Scientist: The target is protein Thf1 from Gloeothece citriformis. The site is a stretch of helices and nearby loops, with both hydrophobic and charged side chains.

The target sequence is: MDKVRTVSDSKRDFYTKHTRPINSVYRRVVEELMVEMHLLSVNSDFQYDPVYALGVVTSFQRFMQGYRPDADKESIFNALCQSVGGDPQQYRQDAERMIESAKQLSAQQLLFNLESASDSSSGENQILQTLIGIANAPKYKYTRLFAIGIYTILAETDPEMLKNTEKREEVVKQIAKVLHLPEEKMQKDLDLYRSNLEKMDQLLTVIEEALQADRKKREQQKIMDN

The starting minibinder, 63 residues long, is: QSTVEEITQEVIEEVKSQLPDPDDPEMFKKLRKVLRDMFSDNGNFLFPSDGSDDDDYYSDYDN

Backbone model:
């Protein structure tokens, strides 16, 4: 049997395609995403779908938001997708389509059409096409990147609902039931995602404060020298 | 858990390299605290290994 690709193979491919240094916090973000995506790419039960793609794109955008320069950020994303045999343009296009489709739905319409689980109920909405297909599939491998994709869709359909913990947990519970997903793990993965977003925001805030204080000090020195 | 300390020190040095006068110990104390709260003992941020129980069906990465 042919040798299965390893995390080291994916990491080597990544750094072949993106040769510029990545600072330590963002390098950790990229490598953790790479390991997660790699482990799925070699798992025979895993199948790419546009909601998974949205989870990848969103995770990257949110946890790399402080990264500069933007050109390197784009190069890093391309290398990340390519390192696991993916097409970065496909990931971006699928994520964009999911966001656009989410703007045409309410959370109520999403749940109603999923509970019917009929191909005719999806119409031309690509979220519904994807999720109804999952609901009717004999087997679907849950991933936490898929969960982040679902969370992102919910944020687009009903952002006020996500602010209410009880409503958010109830909607996630209903989606997990219809899609035959492990609810407790899905809730836990999303709680972790929300916590990680807060921690990244705290980090960026401290760094920004330090950089702004340094700029003010240099401007005051420049004024005094004049 | 030297891994978290290594990451923390790398970030501290990177921030210091962007500052011509890095003599603000309270800011670096705050930064260290944020970084220690951010990373698990194993040095993971996004996907701590102790938080995932699912079998991902991978063998040793190098059969």
């Amino acid at each position: 049997m042919d040798k299965v690709r390893t995390v080291s193979d994916s990491k080597r491919d990544f750094y072949t395609k993106h040769t510029r240094p990545i600072n330590s916090v963002y390098r950790r973000v990229v490598e953790e995403l790479m390991v997660e995506m790699h482990l799925l790419s070699v798992n025979s039960d895993f199948q790419y779908d546009p909601v998974y793609a949205l989870g990848v794109v969103t995770s990257f955008q949110r946890f790399m938001q402080g990264y500069r320069p933007d050109a390197d950020k784009e190069s890093i994303f391309n290398a990340l997708c390519q390192s696991v045999g993916g097409d970065p343009q496909q990931y971006r296009q699928d994520a964009e389509r999911m966001i656009e489709s989410a703007k045409q739905l309410s959370a109520q319409q999403l749940l109603f059409n999923l509970e019917s689980a009929s191909d005719s109920s999806s119409g031309e909405n690509q979220i519904l096409q994807t999720l109804i297909g999952i609901a009717n599939a004999p087997k679907y491998k849950y991933t936490r990147l898929f969960a982040i994709g679902i969370y992102t869709i919910l944020a687009e359909t009903d952002p006020e609902m996500l602010k209410n913990t009880e409503k958010r947990e109830e909607v996630v519970k209903q989606i997990a039931k219809v899609l035959h997903l492990p609810e407790e793990k899905m809730q836990k993965d999303l709680d972790l995602y929300r916590s990680n977003l807060e921690k990244m925001d705290q980090l960026l805030t401290v760094i920004e404060e330090a950089l702004q204080a340094d700029r003010k000090k240099r401007e005051q020195q420049k004024i005094m020298d004049n | 858990q030297s891994t978290v300390e290594e990451i923390t020190q790398e970030v501290i040095e990177e921030v210091k390299s962007q500052l011509p006068d890095p003599d603000d110990p309270e800011m670096f104390k705050k930064l260290r605290k944020v970084l220690r709260d951010m990373f698990s003992d194993n040095g993971n941020f996004l996907f701590p290994s102790d938080g995932s129980d699912d079998d991902d069906y991978y063998s040793d990465y190098d059969n």

How does it sit on the target?

Colleague: Every structure and binding outcome here comes from prediction, not measurement. In the model, two binder helices lie against the target, followed by a long loop that ends in an acidic tail. Replacements are always in the binder, and each mutant is built on and compared with the current lead, initially the starting design.

Scientist: Do Y58I and Y61F leave the target bound more firmly?

Colleague: No, it is predicted to be held about as firmly. In the tail, Y58 rests on the target's L39, whereas I58 only grazes its N43. Position 61 trades the target's V7 and L39 for V4. New contacts elsewhere may compensate.

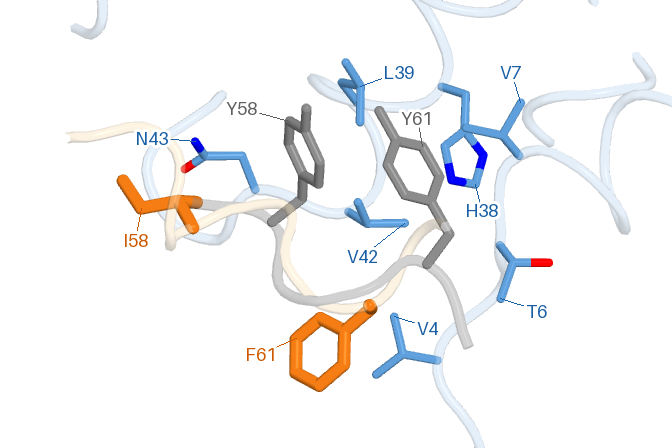
Y58I and Y61F near target V4, V7, L39 and N43, with old side chains gray, new ones orange and target residues blue. These views use one predicted model apiece and draw its polar contacts as dashes; the text follows the consensus of the predictions, so the two can differ.

Scientist: Is the V11I mutant expected to keep, gain or lose binding?

Colleague: It is likely to keep it. This first-helix position stays against the target's V25, and the larger isoleucine also reaches its S24, without evident benefit.

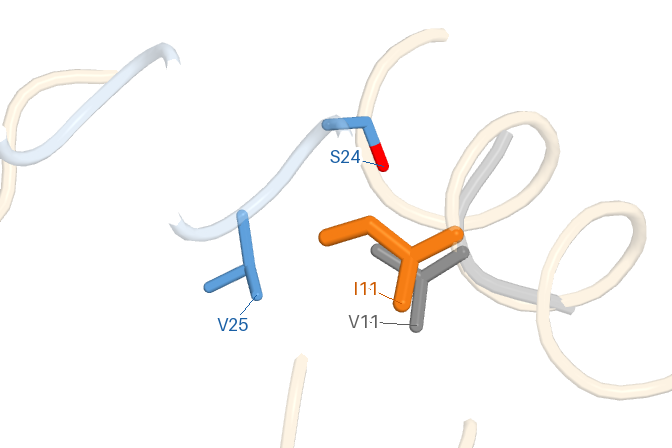
V11I beside target S24 and V25.

Scientist: Is the version with S52F and Y61L a better binder than the current lead?

Colleague: No, they are predicted to be on par. Loop position 52 finds no stable partner as either serine or phenylalanine, while L61 lies against the target's V4 instead of its V7 and L39.

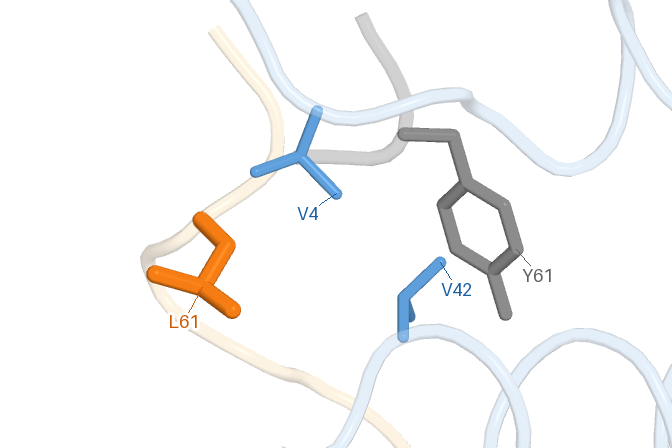
Y61L near target V4 and V42, with the old binder laid onto the new pose.

Scientist: Is binding gained or reduced with L46I, D56E, Y61L and D62L?

Colleague: Reduced, in the prediction. I46 keeps leucine's contacts in the loop, but its neighbor F47 stops nestling against the target's E32 and L33. In the tail, E56 has no lasting contact, L61 meets the target's L39, L40 and N43, and position 62 leaves its T6. No single replacement can be blamed.

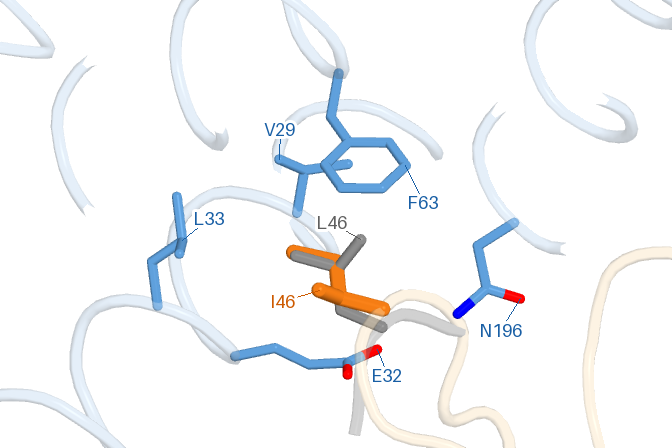
L46I among target V29, E32, L33, F63 and N196.

Scientist: Characterize the outcome of V11Y, E14Q, V34Q and Y61S.

Colleague: Predicted binding is essentially unchanged. Y11 spreads across the target's N23, V25 and I207, and Q34, in the second helix, adds hydrogen bonds to its K199 backbone and Q202. Position 14 hydrogen bonds to target N23 instead of S24, while the small S61 gives up most of tyrosine's contact. Gains and losses may cancel.

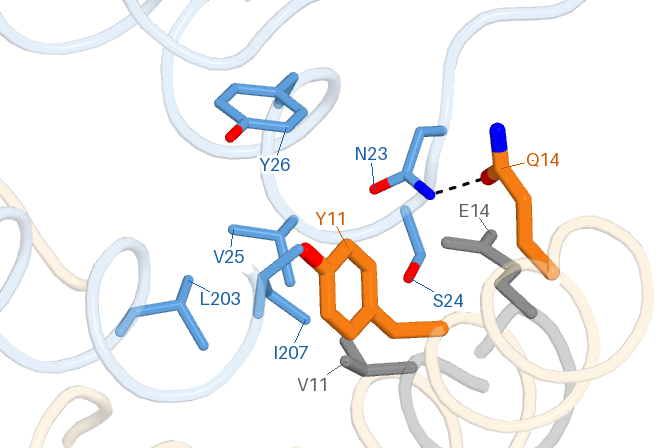
V11Y and E14Q near target N23, S24, V25 and I207.

Scientist: True or false: L46Y makes a weaker binder.

Colleague: True, it is predicted to be far weaker. L46 fits among the target's V29, E32, L33 and F63, with backbone hydrogen bonds to E32 and N196. The mutant cannot be placed reliably, so I can only infer that tyrosine is too bulky or polar for this largely hydrophobic pocket.

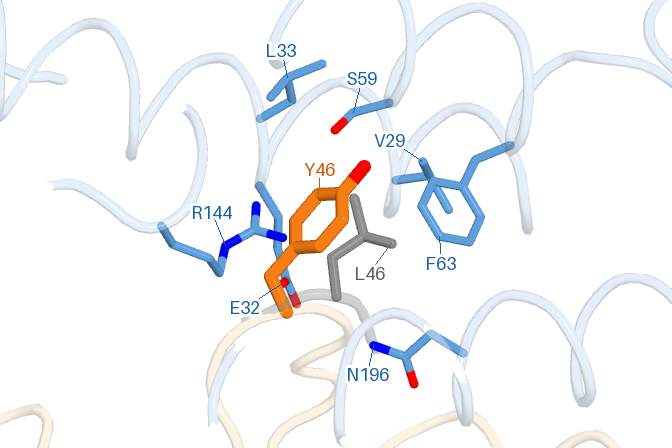
L46Y with target V29, E32, L33, F63 and N196.

Scientist: Do E14T, L31R, F47R and Y61V give a firmer hold than the current lead has?

Colleague: No, the predicted hold is far looser, with no dependable bound arrangement. L31 ordinarily rests on the target's V206, and F47 on its E32, L33, E36 and R144. Putting charge at those two hydrophobic positions is a plausible cause, though the other replacements may contribute.

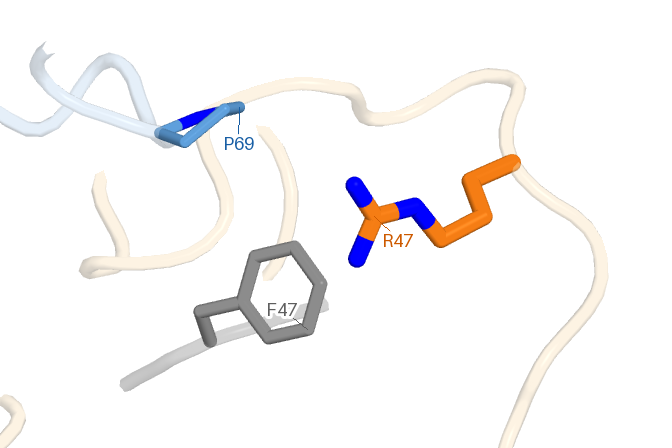
F47R with target P69, the old binder laid onto the new pose.

Scientist: Should the mutant with V11Q, F45S, F47H and Y58M keep, gain or lose binding?

Colleague: It is expected to lose a great deal, and its position on the target is uncertain. In the current lead, F45 lies against the target's V29, F63, N196 and M200. Serine cannot fill that space, and Q11 and H47 are also more polar than what they replace. Lost hydrophobic packing is likely, but the effects cannot be separated.

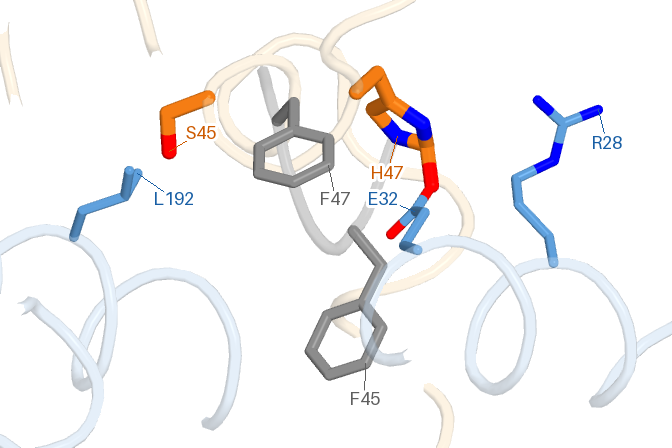
F45S and F47H with target R28, E32 and L192, the old binder laid onto the new pose.

Scientist: Does combining D37E and M38Y make a better binder?

Colleague: No, a much poorer one is predicted. In the second helix, the D37 backbone hydrogen bonds to the target's K199, and M38 lies against its M200 and L203. A rigid ring may not fit where flexible methionine does, but the mutant has no trustworthy pose and D37E may share the blame.

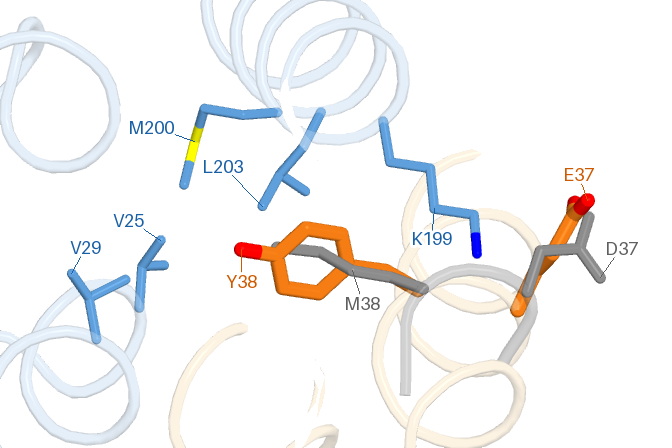
D37E and M38Y near target K199, M200 and L203.

Scientist: Do E10M and Q18H raise or reduce binding?

Colleague: They reduce predicted binding. E10 forms a salt bridge with the target's R27 and rests on its S24, whereas uncharged M10 merely brushes S24. Further along the first helix, position 18 loses a faint contact with target L211. The missing charge pair seems the likelier cause.

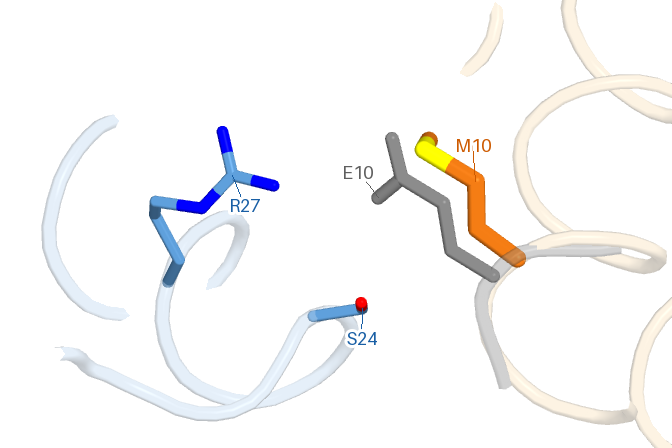
E10M beside target S24 and R27.

Scientist: How would you describe the outcome of Y58L?

Colleague: Computed binding is about the same. Leucine rests on the target's L39 as tyrosine does, suggesting that this contact needs no aromatic ring.

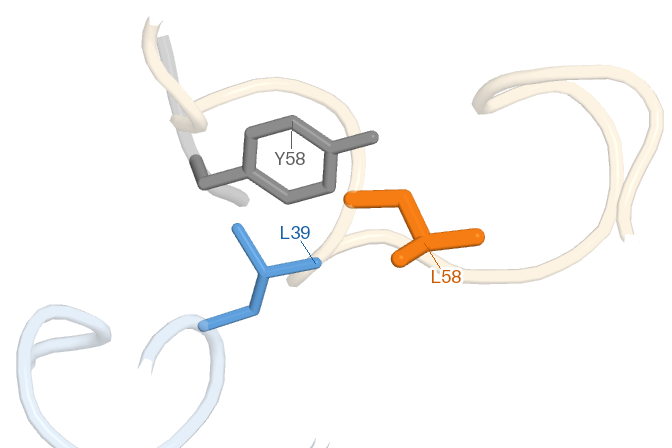
Y58L beside target L39, with the old binder laid onto the new pose.

Scientist: True or false: D56E with D62L weakens binding.

Colleague: False, modelled binding barely shifts. Position 56 loses only a glancing contact with the target's L39. Position 62 leaves target T6, but lies against its V35 and makes a backbone hydrogen bond to its K11, perhaps an even exchange.

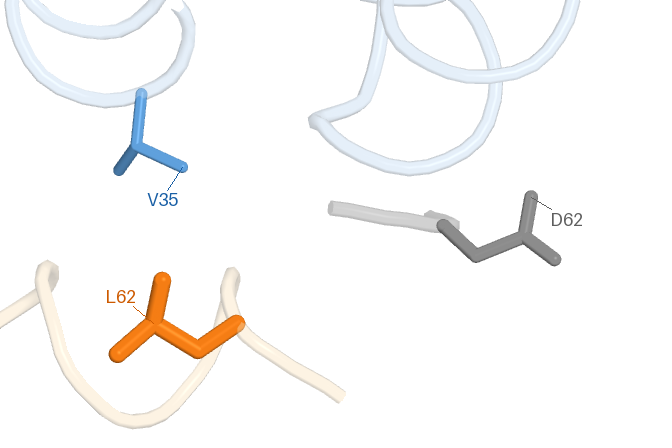
D62L beside target V35, with the old binder laid onto the new pose.

Scientist: Is the target held more firmly with D62H?

Colleague: No, slightly less firmly, by prediction. Histidine gives up the target's T6 and only skims its D45. Distant contacts also go, including the salt bridge from binder K30 to target E209, so the cost may not be local.

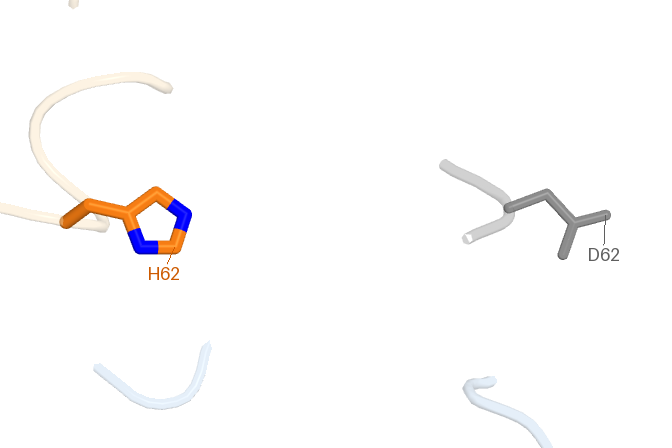
D62H, with the old binder laid onto the new pose and no target residue close enough to draw.

Scientist: Would you expect S2E with L46I to keep, gain or lose binding?

Colleague: It is predicted to gain, and this mutant becomes the current lead. S2, near the amino terminus, has no stable partner, but E2 forms a salt bridge with the target's R28, as binder E10 now does too. I46 keeps its backbone hydrogen bonds and all its neighbors but target L33. The new charge pairing may explain the gain, though neither replacement appears alone.

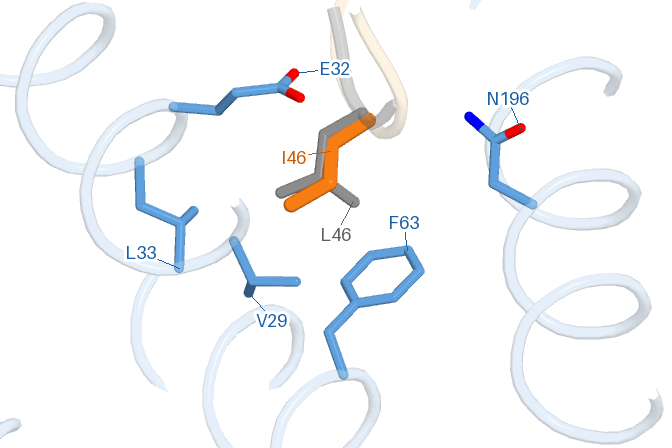
L46I with target V29, E32, L33, F63 and N196.

Scientist: Does adding V11I, P20S, N44H and D50F make a better binder than the current lead?

Colleague: Yes, it is the better binder in the prediction, and all four carry forward. S20, between the helices, keeps contact with the target's R218 and makes a backbone hydrogen bond to its D214. F50 reaches target L39, where aspartate has no steady partner. I11 still rests on target V25, and H44 hardly meets its E32. That points tentatively to positions 20 and 50.

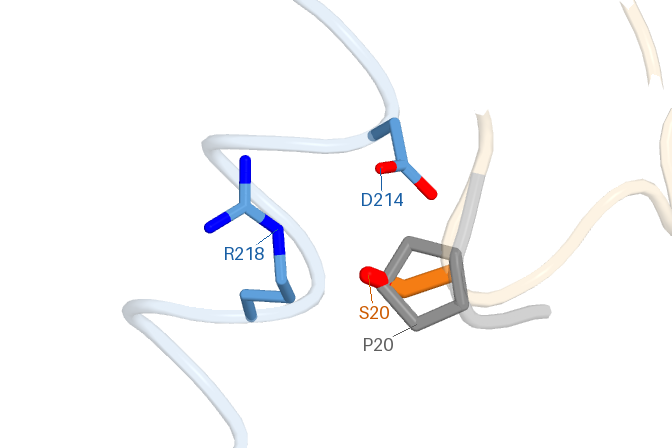
P20S beside target D214 and R218.

Scientist: Is binding gained or reduced with E14Y?

Colleague: Predicted binding is reduced. E14 hydrogen bonds to the backbone of the target's S24, while tyrosine bonds to its N23 and leans on its V25. Binder E2 and E10 both lose their salt bridges to target R28, so the ring may shift the first helix.

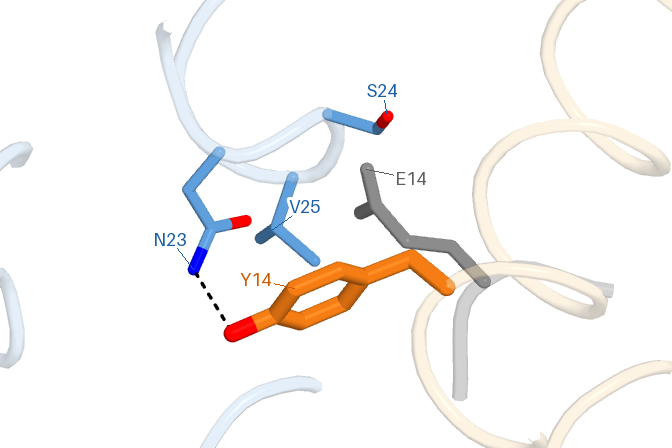
E14Y near target N23, S24 and V25.

Scientist: Characterize the outcome of T8V.

Colleague: Predicted binding improves slightly, so the replacement is kept. Neither side chain at this first-helix position makes lasting contact with the target. Binder I46 regains target L33, and binder D60 bonds to the backbone of target S44, but the contacts offer no direct explanation.

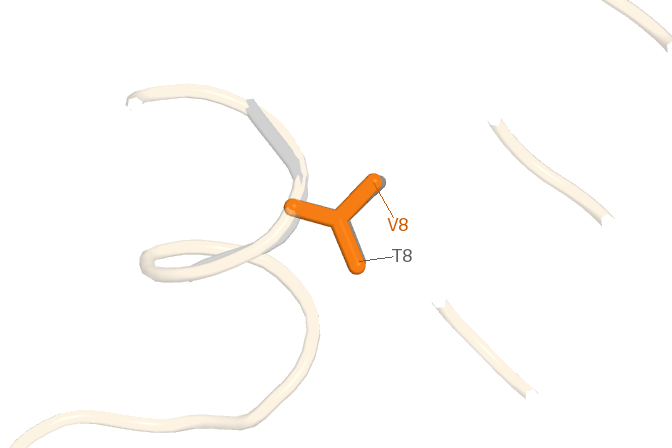
T8V, with no target residue close enough to draw.

Scientist: Which design is best overall?

Colleague: The one carrying S2E, T8V, V11I, P20S, N44H, L46I and D50F. It is predicted to bind far better than the start, with a confidently modelled interface.

Its sequence is: QETVEEIVQEIIEEVKSQLSDPDDPEMFKKLRKVLRDMFSDNGHFIFPSFGSDDDDYYSDYDN

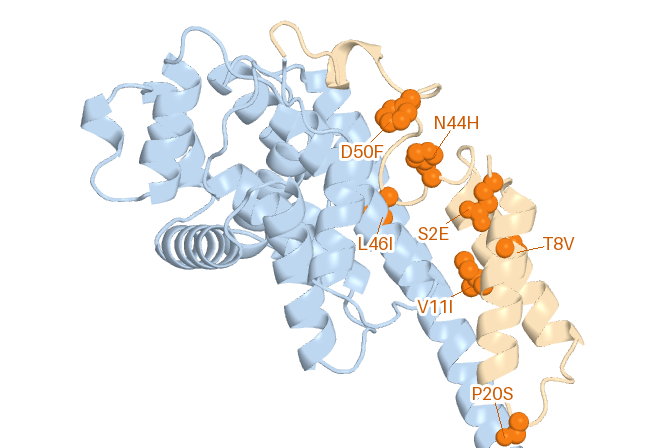
The whole final complex, with the target pale blue, the binder pale orange and side chains that differ from the start as orange spheres.

Scientist: So what does this target want from a binder?

Colleague: The predictions favor a hydrophobic loop core: phenylalanine at binder positions 45 and 47, with leucine or isoleucine between them. These cover the target's V29, L33, F63 and M200, while their backbone bonds to its E32 and N196. On the helices, nonpolar V15, L31, L35 and M38 line the target's surface from M200 to I207, and position 11 takes valine or isoleucine against its V25.

Around that core, they favor acidic binder residues at 2 and 10, facing the target's R27 and R28, and glutamate at 14 beside its S24. Serine at 20 and phenylalanine at 50 also look useful, though only as part of a group. Tail positions 58 and 61 tolerate several replacements in the starting design.

The predictions argue against tyrosine at binder positions 46 and 14, and mildly against histidine at 62. With less certainty, because those replacements come in combination, they also discourage polar or charged residues at 31, 45 and 47, a bulky ring at 38, and removing the charge at 10.